Interviewer: What is the target, and where is the site?

Designer: It is a putative pterin-4-alpha-carbinolamine dehydratase from the Patescibacteria group, possibly one domain of it. The site spans the N-terminal segment, several helices and the C-terminal end. All structures and binding effects here are inferred by computation rather than observed.

Interviewer: The target sequence is MKIHLTDKKCVACEGGIPPLTPDEIAVFQPQVSEWIVSKDGLSISRELTFKDFKEAVSFLNEVANVAEEEGHHPDINLHAFRKVSITLSTHAISGLSENDFIVAAKIDQLV

The starting antibody Fv is VH: QVQLQQSGAELARPGASVKLSCKASGYSYSNNTIQWLKQRPGQGLEWIGAINANTGLTKFTQKFKDKATLTADKSSTTAYMQLSSLASEDSAVYYCARTDYKNNAFEYWGQGTTLTVSS VL: QAVVTQESALTTSPGETVTLTCRSSTGADIGDYSVNWVQEKPDHLFTGLIGGTSKRVPGVPARFSGSLIGDKAALIITGAQTEDEAIYFCALRYNSVWVFGGGTKLTVL

The predicted pose of the binder on its target:
Amino acid sequence: MKIHLTDKKCVACEGGIPPLTPDEIAVFQPQVSEWIVSKDGLSISRELTFKDFKEAVSFLNEVANVAEEEGHHPDINLHAFRKVSITLSTHAISGLSENDFIVAAKIDQLV
Amino acid sequence: QVQLQQSGAELARPGASVKLSCKASGYSYSNNTIQWLKQRPGQGLEWIGAINANTGLTKFTQKFKDKATLTADKSSTTAYMQLSSLASEDSAVYYCARTDYKNNAFEYWGQGTTLTVSS
Amino acid sequence: QAVVTQESALTTSPGETVTLTCRSSTGADIGDYSVNWVQEKPDHLFTGLIGGTSKRVPGVPARFSGSLIGDKAALIITGAQTEDEAIYFCALRYNSVWVFGGGTKLTVL
Repeated sequence: MKIHLTDKKCVACEGGIPPLTPDEIAVFQPQVSEWIVSKDGLSISRELTFKDFKEAVSFLNEVANVAEEEGHHPDINLHAFRKVSITLSTHAISGLSENDFIVAAKIDQLV
Repeated sequence: QVQLQQSGAELARPGASVKLSCKASGYSYSNNTIQWLKQRPGQGLEWIGAINANTGLTKFTQKFKDKATLTADKSSTTAYMQLSSLASEDSAVYYCARTDYKNNAFEYWGQGTTLTVSS
Repeated sequence: QAVVTQESALTTSPGETVTLTCRSSTGADIGDYSVNWVQEKPDHLFTGLIGGTSKRVPGVPARFSGSLIGDKAALIITGAQTEDEAIYFCALRYNSVWVFGGGTKLTVL
């Protein structure tokens, strides 16, 4: 039975398994439609713009809570004082795993 | 324990605006998204939109994006919904509710604010 | 936007198990949504029961459970009690937008 990404929990991802294929990525993409898959298919990212620096930092603290709860952490870039770029990938497999999509979907609940 | 206290009943004329409030107490601010809902007499619940009180980000249904404006004041832990260009179909009870990402539930509800729009 | 469909009314008896259902009219897989269940008792008393499709809100009696069954979401009340007489709403979330069903009036006789 398919269940929504936000209803799932991240599980440890050990090396030696292949990253998600383009077909597998396409299954998840509709649930995280604001996220852009990189050209090489190895990461997903989303950009957000906030009113000011404090609201951007507040958002990042909420992202940190999601990441710590799931045990899976994005790369975060705060630039131009109010612009945030969030990038998810799974280092252990040098590509995308389901965990990247679970965390992306949970981050979207913060928006 | 989080509690949500909504502002009192409102009586308004067509064409006016009204601003409803939802004050949170008993707080955890780690994840504070306030949802707004409408219930007309004899009708079910209709989701209007939400605001993340920490970041100011908002989301609306298409139906309400030009009707409702959501704001929040972090220092007073109060969220606001302004309804504009009031008409008789805006007469309803309006609820705020809180969700967070951990349980994805409408866990805490305000008591509702009754809005009556009459000529 | 999806239309969420629930039974308009159901009747059960104390001690019986009753299942309330919820589905999307768009033909989308119910697993594409995160499901919430909310109880409304008289005088507009709203209580969250289930979030994340199957997670019981703390303090909600164990007789309430949520699951997906076939193409529907289900709220199951195992051993219904007279105080369970209420209106039950499901809400489906997709891309941070919620759509509520019309509610099921449960009568416990």

How do we name residues?

Designer: H: and L: mark the binder's heavy and light chains, and target residues have no prefix. Numbering is sequential along each chain, not by an antibody scheme. Each mutant is made from, and compared with, the best so far, the working design.

Interviewer: Does binding rise after L:R93S?

Designer: No, it is predicted to fall. In CDR-L3, L:Arg93 hydrogen-bonds to Thr6 and Gln109 and packs against both, linking the target's two ends. Serine only grazes His4, and is probably too short to span that gap.

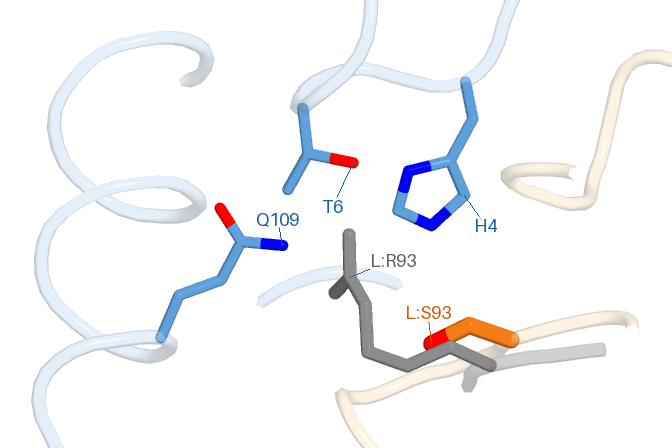
L:R93S near His4, Thr6 and Gln109, with the old side chain gray, the new one orange and target residues blue. Each close-up shows one of several predicted models, with close polar atoms joined by dashes; the text counts only contacts that most of the models share.

Interviewer: With L:Y33F/L:W98R, does the binder become less sticky?

Designer: No, it is predicted to be stickier, and this becomes the working design. In CDR-L1, L:Phe33 brushes His4 and Asp7 just as tyrosine does, while L:98 in CDR-L3 has no steady contact either way. Elsewhere, H:Leu57 gains packing on Phe59 and L:Arg93 loses packing on Thr6. The contacts don't clearly explain the gain.

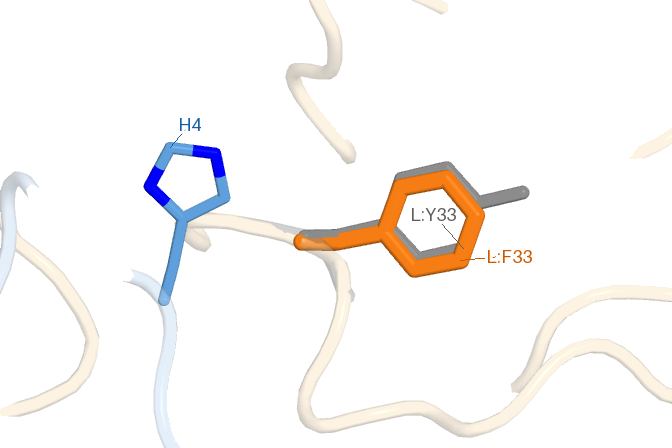
L:Y33F beside His4.

Interviewer: Is L:Y94L/L:S96F bad news for binding?

Designer: Yes, very bad news in the prediction. L:Tyr94 and L:Ser96 in CDR-L3 hydrogen-bond to the backbones of Pro30 and Asp108, respectively. Neither replacement has a hydroxyl to offer, which may matter, but the mutant cannot be placed reliably on the target.

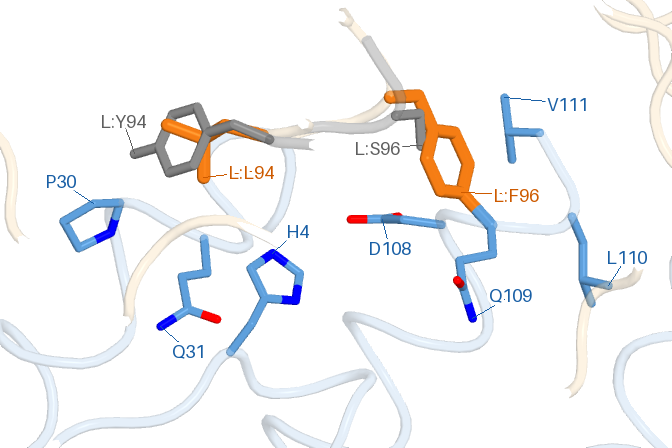
L:Y94L/L:S96F with target residues including Pro30, Gln31 and Asp108.

Interviewer: Would H:T33M/L:G31T hurt how the binder sticks?

Designer: Yes, it's predicted to hurt badly. In CDR-H1, methionine packs on Leu110, where threonine only skims Gln109 and Val111. But in CDR-L1, L:Gly31's backbone hydrogen bond with His4 gives way to threonine packing on Lys2, whose salt bridge shifts from L:Asp32 to L:Asp29. Glycine may permit a backbone shape that threonine resists, though either edit could be responsible.

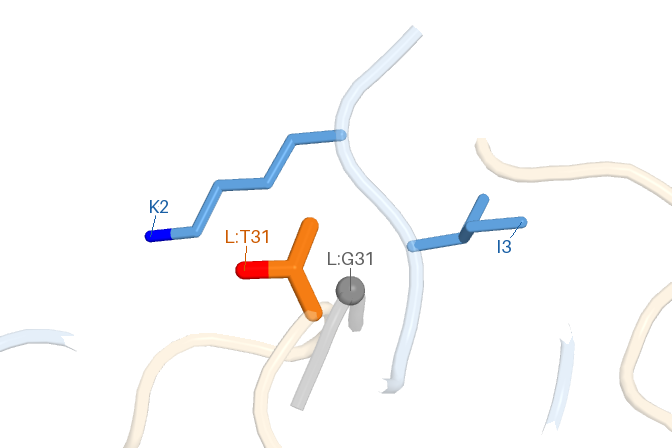
L:G31T beside Lys2 and Ile3.

Interviewer: Is H:A53P/L:D29E worse at binding than the working design?

Designer: No, it is computed to be better, and both edits carry forward. H:53 in CDR-H2 makes no steady contact before or after, and L:29 in CDR-L1 stays at the fringe of Lys2. However, H:Asn31 gains packing on Glu62 and hydrogen bonds to its backbone and to Asn65. Proline might stiffen its loop helpfully, but its effect isn't isolated.

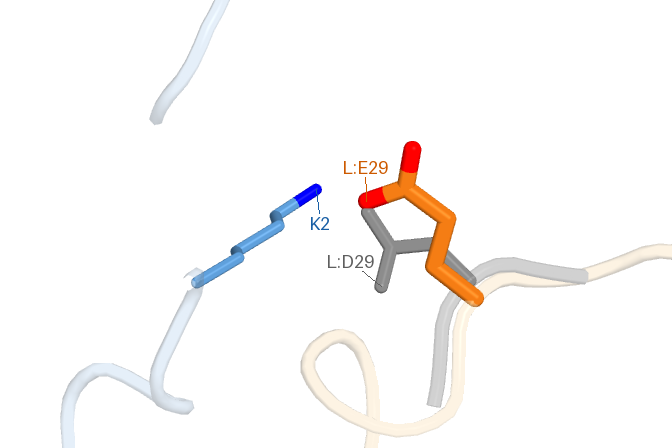
L:D29E near Lys2.

Interviewer: On this new background, does binding rise after L:R93S?

Designer: No, predicted binding falls again. Serine gives up the hydrogen bonds to Thr6 and Gln109 for a faint touch on His4, and H:Asn104 loses its own bond to Gln109. The arginine may also help organize neighboring contacts.

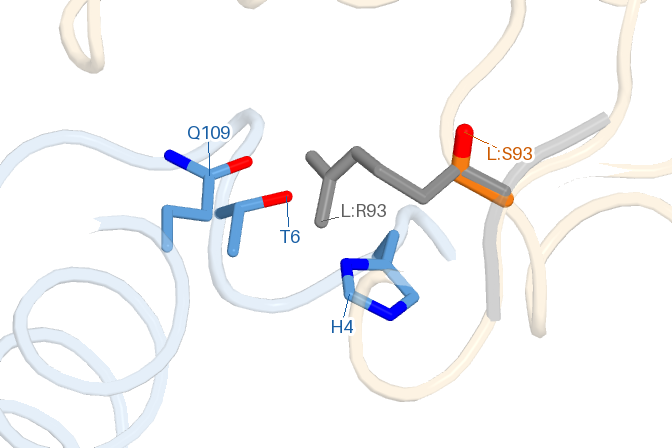
L:R93S with His4, Thr6 and Gln109.

Interviewer: Does H:G56D/L:D32S make the binder less sticky?

Designer: Yes, less sticky in the model. In CDR-H2, H:Gly56 hardly meets Glu55. Aspartate there forms a salt bridge with Lys51 but presses against Glu55, a like charge. In CDR-L1, serine forfeits L:Asp32's salt bridge and packing with Lys2. Either the repulsion or the lost pairing could outweigh the new bridge.

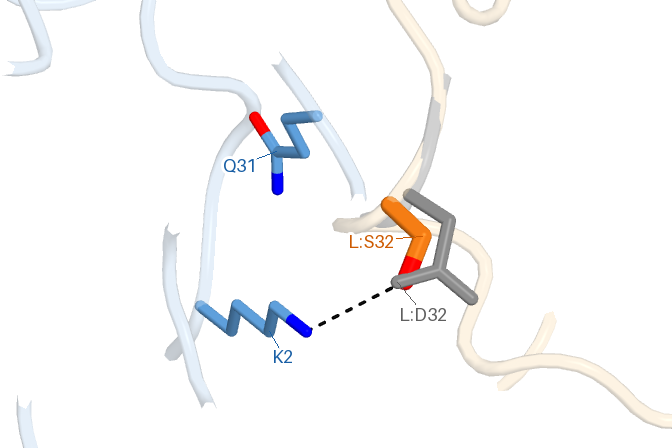
L:D32S near Lys2 and Gln31.

Interviewer: Is H:A50S/H:Y101W bad news?

Designer: Yes, the prediction is unfavorable. H:Tyr101 in CDR-H3 hydrogen-bonds to Asn65's backbone and packs on Asn65 and Val66. Tryptophan keeps Val66 and reaches Glu69 and Lys106, but loses Asn65. In CDR-H2, serine drops H:Ala50's slight contact with Val111, and H:Leu57 also leaves Leu48. The larger ring may shift the fit, though the edits can't be separated.

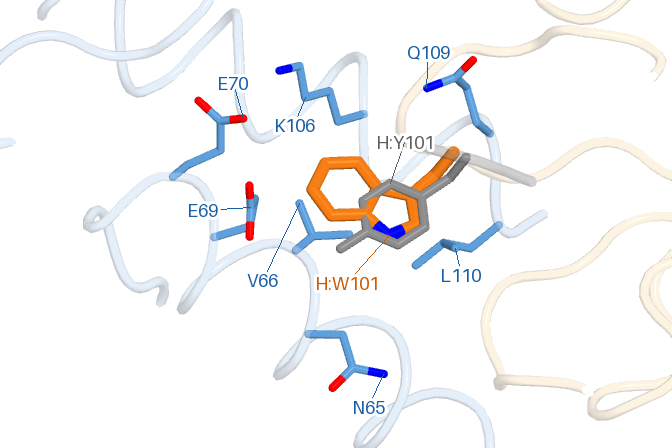
H:Y101W among target residues including Asn65, Val66, Glu69 and Lys106.

Interviewer: Would H:G56Q/L:R93K hurt binding?

Designer: Yes, it's expected to hurt a great deal. Glutamine packs on Glu55, which glycine scarcely reaches. Lysine keeps the positive charge and a hydrogen bond to Gln109, but loses the Thr6 bond and the Gln109 packing. Arginine's branched tip may serve both partners better, although H:Gln56 could share the blame.

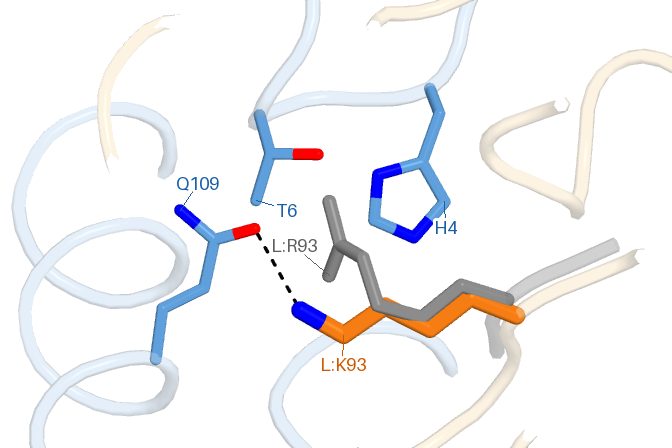
L:R93K with His4, Thr6 and Gln109.

Interviewer: Is H:N54T/H:Y101K worse than the working design?

Designer: Yes, far worse by prediction. H:Asn54 in CDR-H2 hydrogen-bonds to Glu62 and, through its backbone, to Ser58, and threonine keeps neither bond. H:Lys101 forms a salt bridge with Glu62 but abandons tyrosine's contacts with Asn65 and Val66. H:Asn31 loses hydrogen bonds too. The charge pair apparently cannot replace that network.

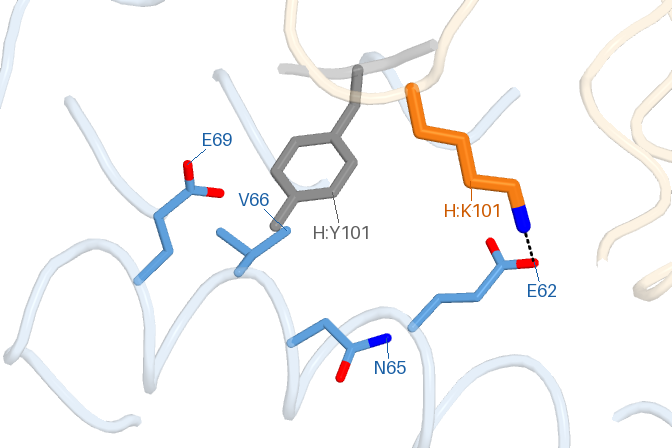
H:Y101K with Glu62, Asn65, Val66 and Glu69.

Interviewer: Does binding rise after H:N31I?

Designer: Yes, it is predicted to rise, so the edit joins the working design. In CDR-H1, isoleucine gives up asparagine's hydrogen bonds to Glu62 and Asn65 and packs on both, while keeping Leu110. H:Tyr101 loses its Asn65 bond but gains packing on Lys106 and Gln109, and H:Lys59 forms a salt bridge with Glu34. Nonpolar bulk seems to suit this spot beside Leu110 better than an amide.

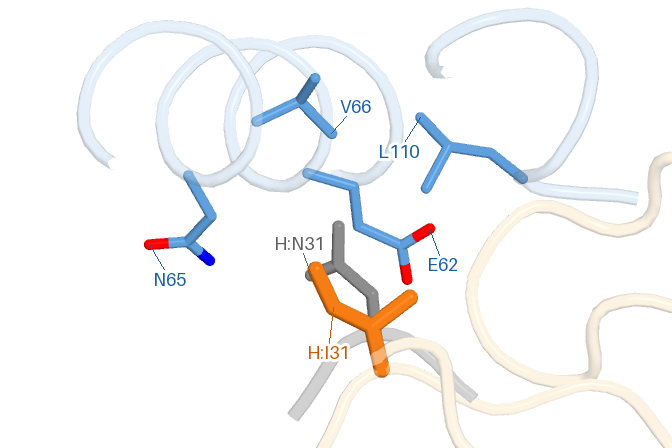
H:N31I against Glu62, Asn65, Val66 and Leu110.

Interviewer: With H:T55V/H:T58L, is the binder less sticky?

Designer: Yes, it is modelled as less sticky. Both edits lie in CDR-H2. Valine packs on Ser58 and Phe59 as threonine does, and H:58 stays marginal to Val111. H:Tyr101 loses packing on Leu110, but the contacts at the edited positions don't explain the drop.

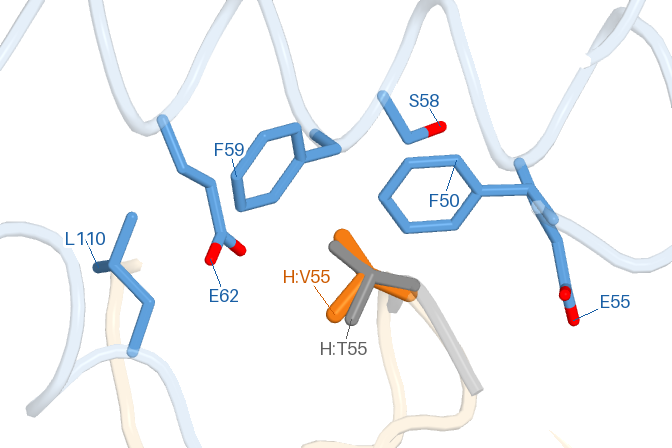
H:T55V with target residues including Ser58 and Phe59.

Interviewer: Is L:T53Y bad news for binding?

Designer: No, the prediction is neither good nor bad, and the working design stays. In CDR-L2, threonine's hydrogen bond to Asp7 is exchanged for ring packing on Ile3 and Asp7, while H:Tyr101 loses contact with Lys106. The gains and losses seem to cancel.

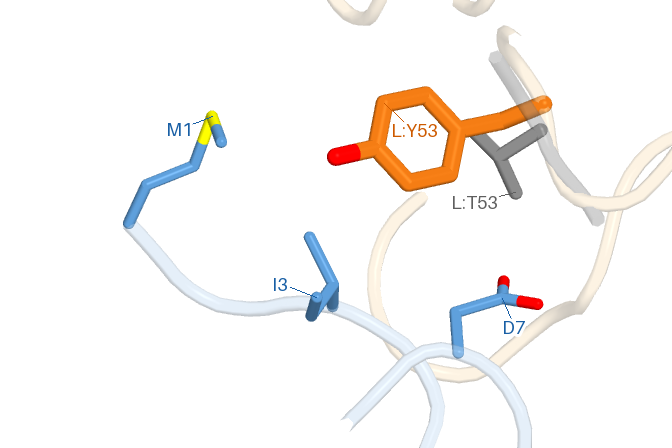
L:T53Y near Met1, Ile3 and Asp7.

Interviewer: Would H:T55K/H:L57Y hurt how it sticks?

Designer: Yes, it's predicted to hurt severely. H:Thr55 rests on Ser58 and Phe59, and H:Leu57, also in CDR-H2, sits against Leu48, Phe50, Phe59 and Val111. A charge and a larger ring may fit this hydrophobic patch poorly, but with no trustworthy bound arrangement, the new contacts are unknown.

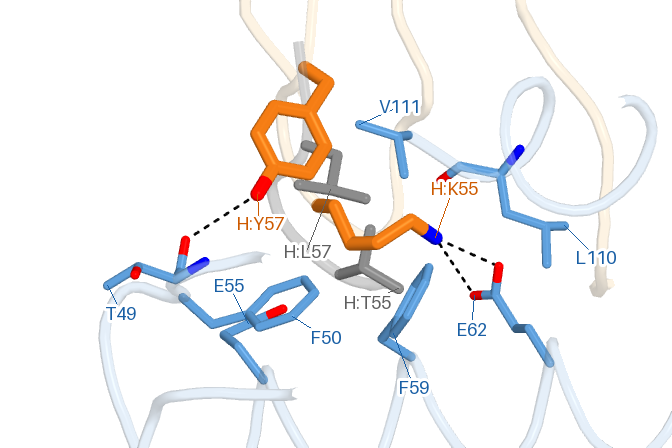
H:T55K/H:L57Y with target residues including Phe50, Phe59 and Val111.

Interviewer: Is L:R93I/L:S96Y worse than the working design?

Designer: Yes, it is computed to be far worse. Isoleucine cannot make arginine's hydrogen bonds to Thr6 and Gln109 and only brushes His4. Tyrosine loses serine's bond to the Asp108 backbone and finds no steady partner. It has a hydroxyl, so size may matter at L:96, though neither edit is isolated.

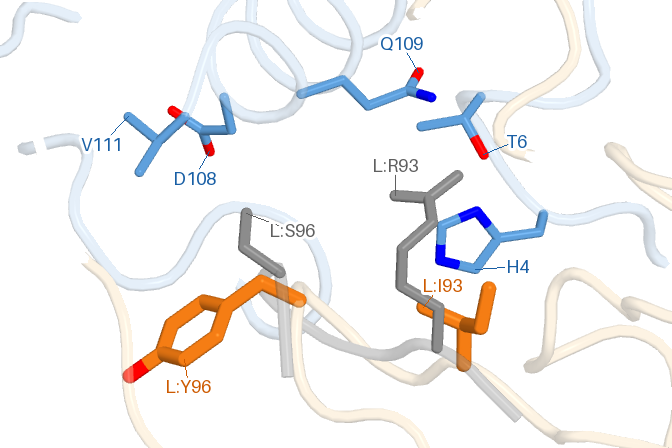
L:R93I/L:S96Y with target residues including Thr6, Asp108 and Gln109.

Interviewer: Does binding rise after H:G56S?

Designer: No, predicted binding stays about flat, and the edit isn't kept. Serine hydrogen-bonds to Glu55, which glycine only approaches. Such a bond may do little more than replace one with water.

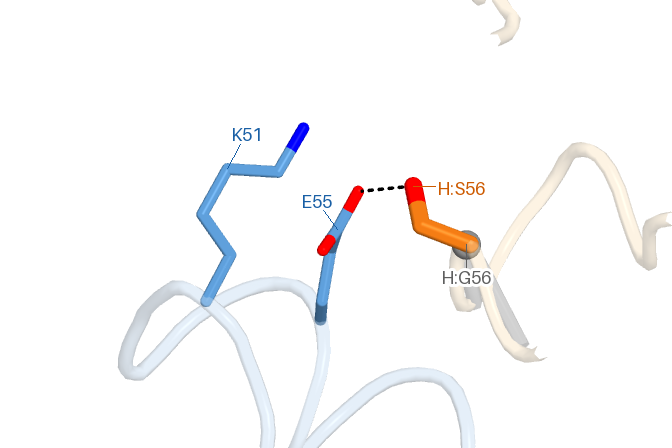
H:G56S near Lys51 and Glu55.

Interviewer: Does H:L57M/L:T53A leave the binder less sticky?

Designer: Yes, less sticky by prediction. Methionine keeps leucine's hydrophobic partners. Alanine replaces threonine's hydrogen bond to Asp7 with a backbone bond and packing. Meanwhile, L:Ser34 loses its bond to Asp7, and L:Arg93 its bonds to Thr6 and Gln109. Those indirect losses may explain the drop, whichever edit causes them.

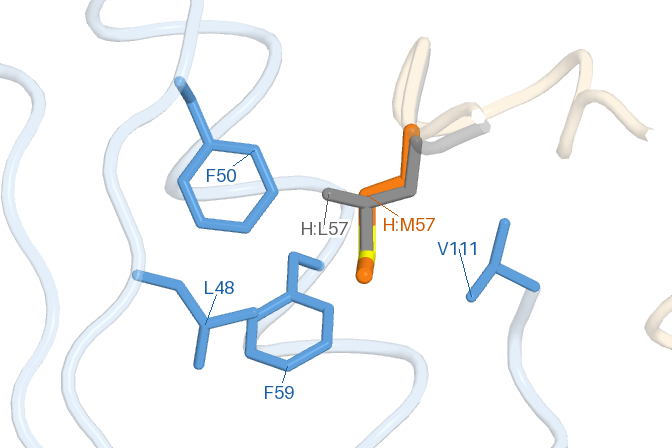
H:L57M against Leu48, Phe50, Phe59 and Val111.

Interviewer: Which design is best overall?

Designer: The one carrying H:N31I/H:A53P/L:D29E/L:Y33F/L:W98R. It is predicted to bind far better than the start, with a confidently modelled interface.

Its sequence is VH: QVQLQQSGAELARPGASVKLSCKASGYSYSINTIQWLKQRPGQGLEWIGAINPNTGLTKFTQKFKDKATLTADKSSTTAYMQLSSLASEDSAVYYCARTDYKNNAFEYWGQGTTLTVSS VL: QAVVTQESALTTSPGETVTLTCRSSTGAEIGDFSVNWVQEKPDHLFTGLIGGTSKRVPGVPARFSGSLIGDKAALIITGAQTEDEAIYFCALRYNSVRVFGGGTKLTVL

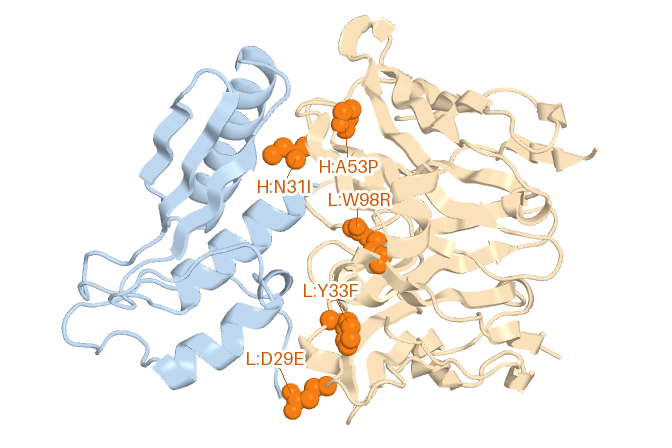
The final complex, with the target pale blue, the binder pale orange and side chains that differ from the start as orange spheres.

Interviewer: What does this target want from a binder?

Designer: The predictions favor nonpolar packing by H:Ile31 beside Leu110 and by H:Leu57 on Leu48, Phe50, Phe59 and Val111, with compact H:Thr55 alongside and H:Tyr101 over Val66 and the C-terminal helix. Around these they favor well-placed polar groups: H:Asn52 and H:Asn54 at Glu62, H:Lys59 at Glu34, L:Asp32 at Lys2, and hydroxyls at L:Tyr94 and L:Ser96 for the target's backbone. L:Gly31 pairs with His4's backbone. The clearest requirement is L:Arg93, reaching both Thr6 and Gln109.

They argue against replacing that arginine and, less certainly because the edits come in pairs, against bulk at L:31 or L:96 and lysine at H:55 or H:101. Serine at H:56 and tyrosine at L:53 are tolerated, but their new contacts bring no predicted gain.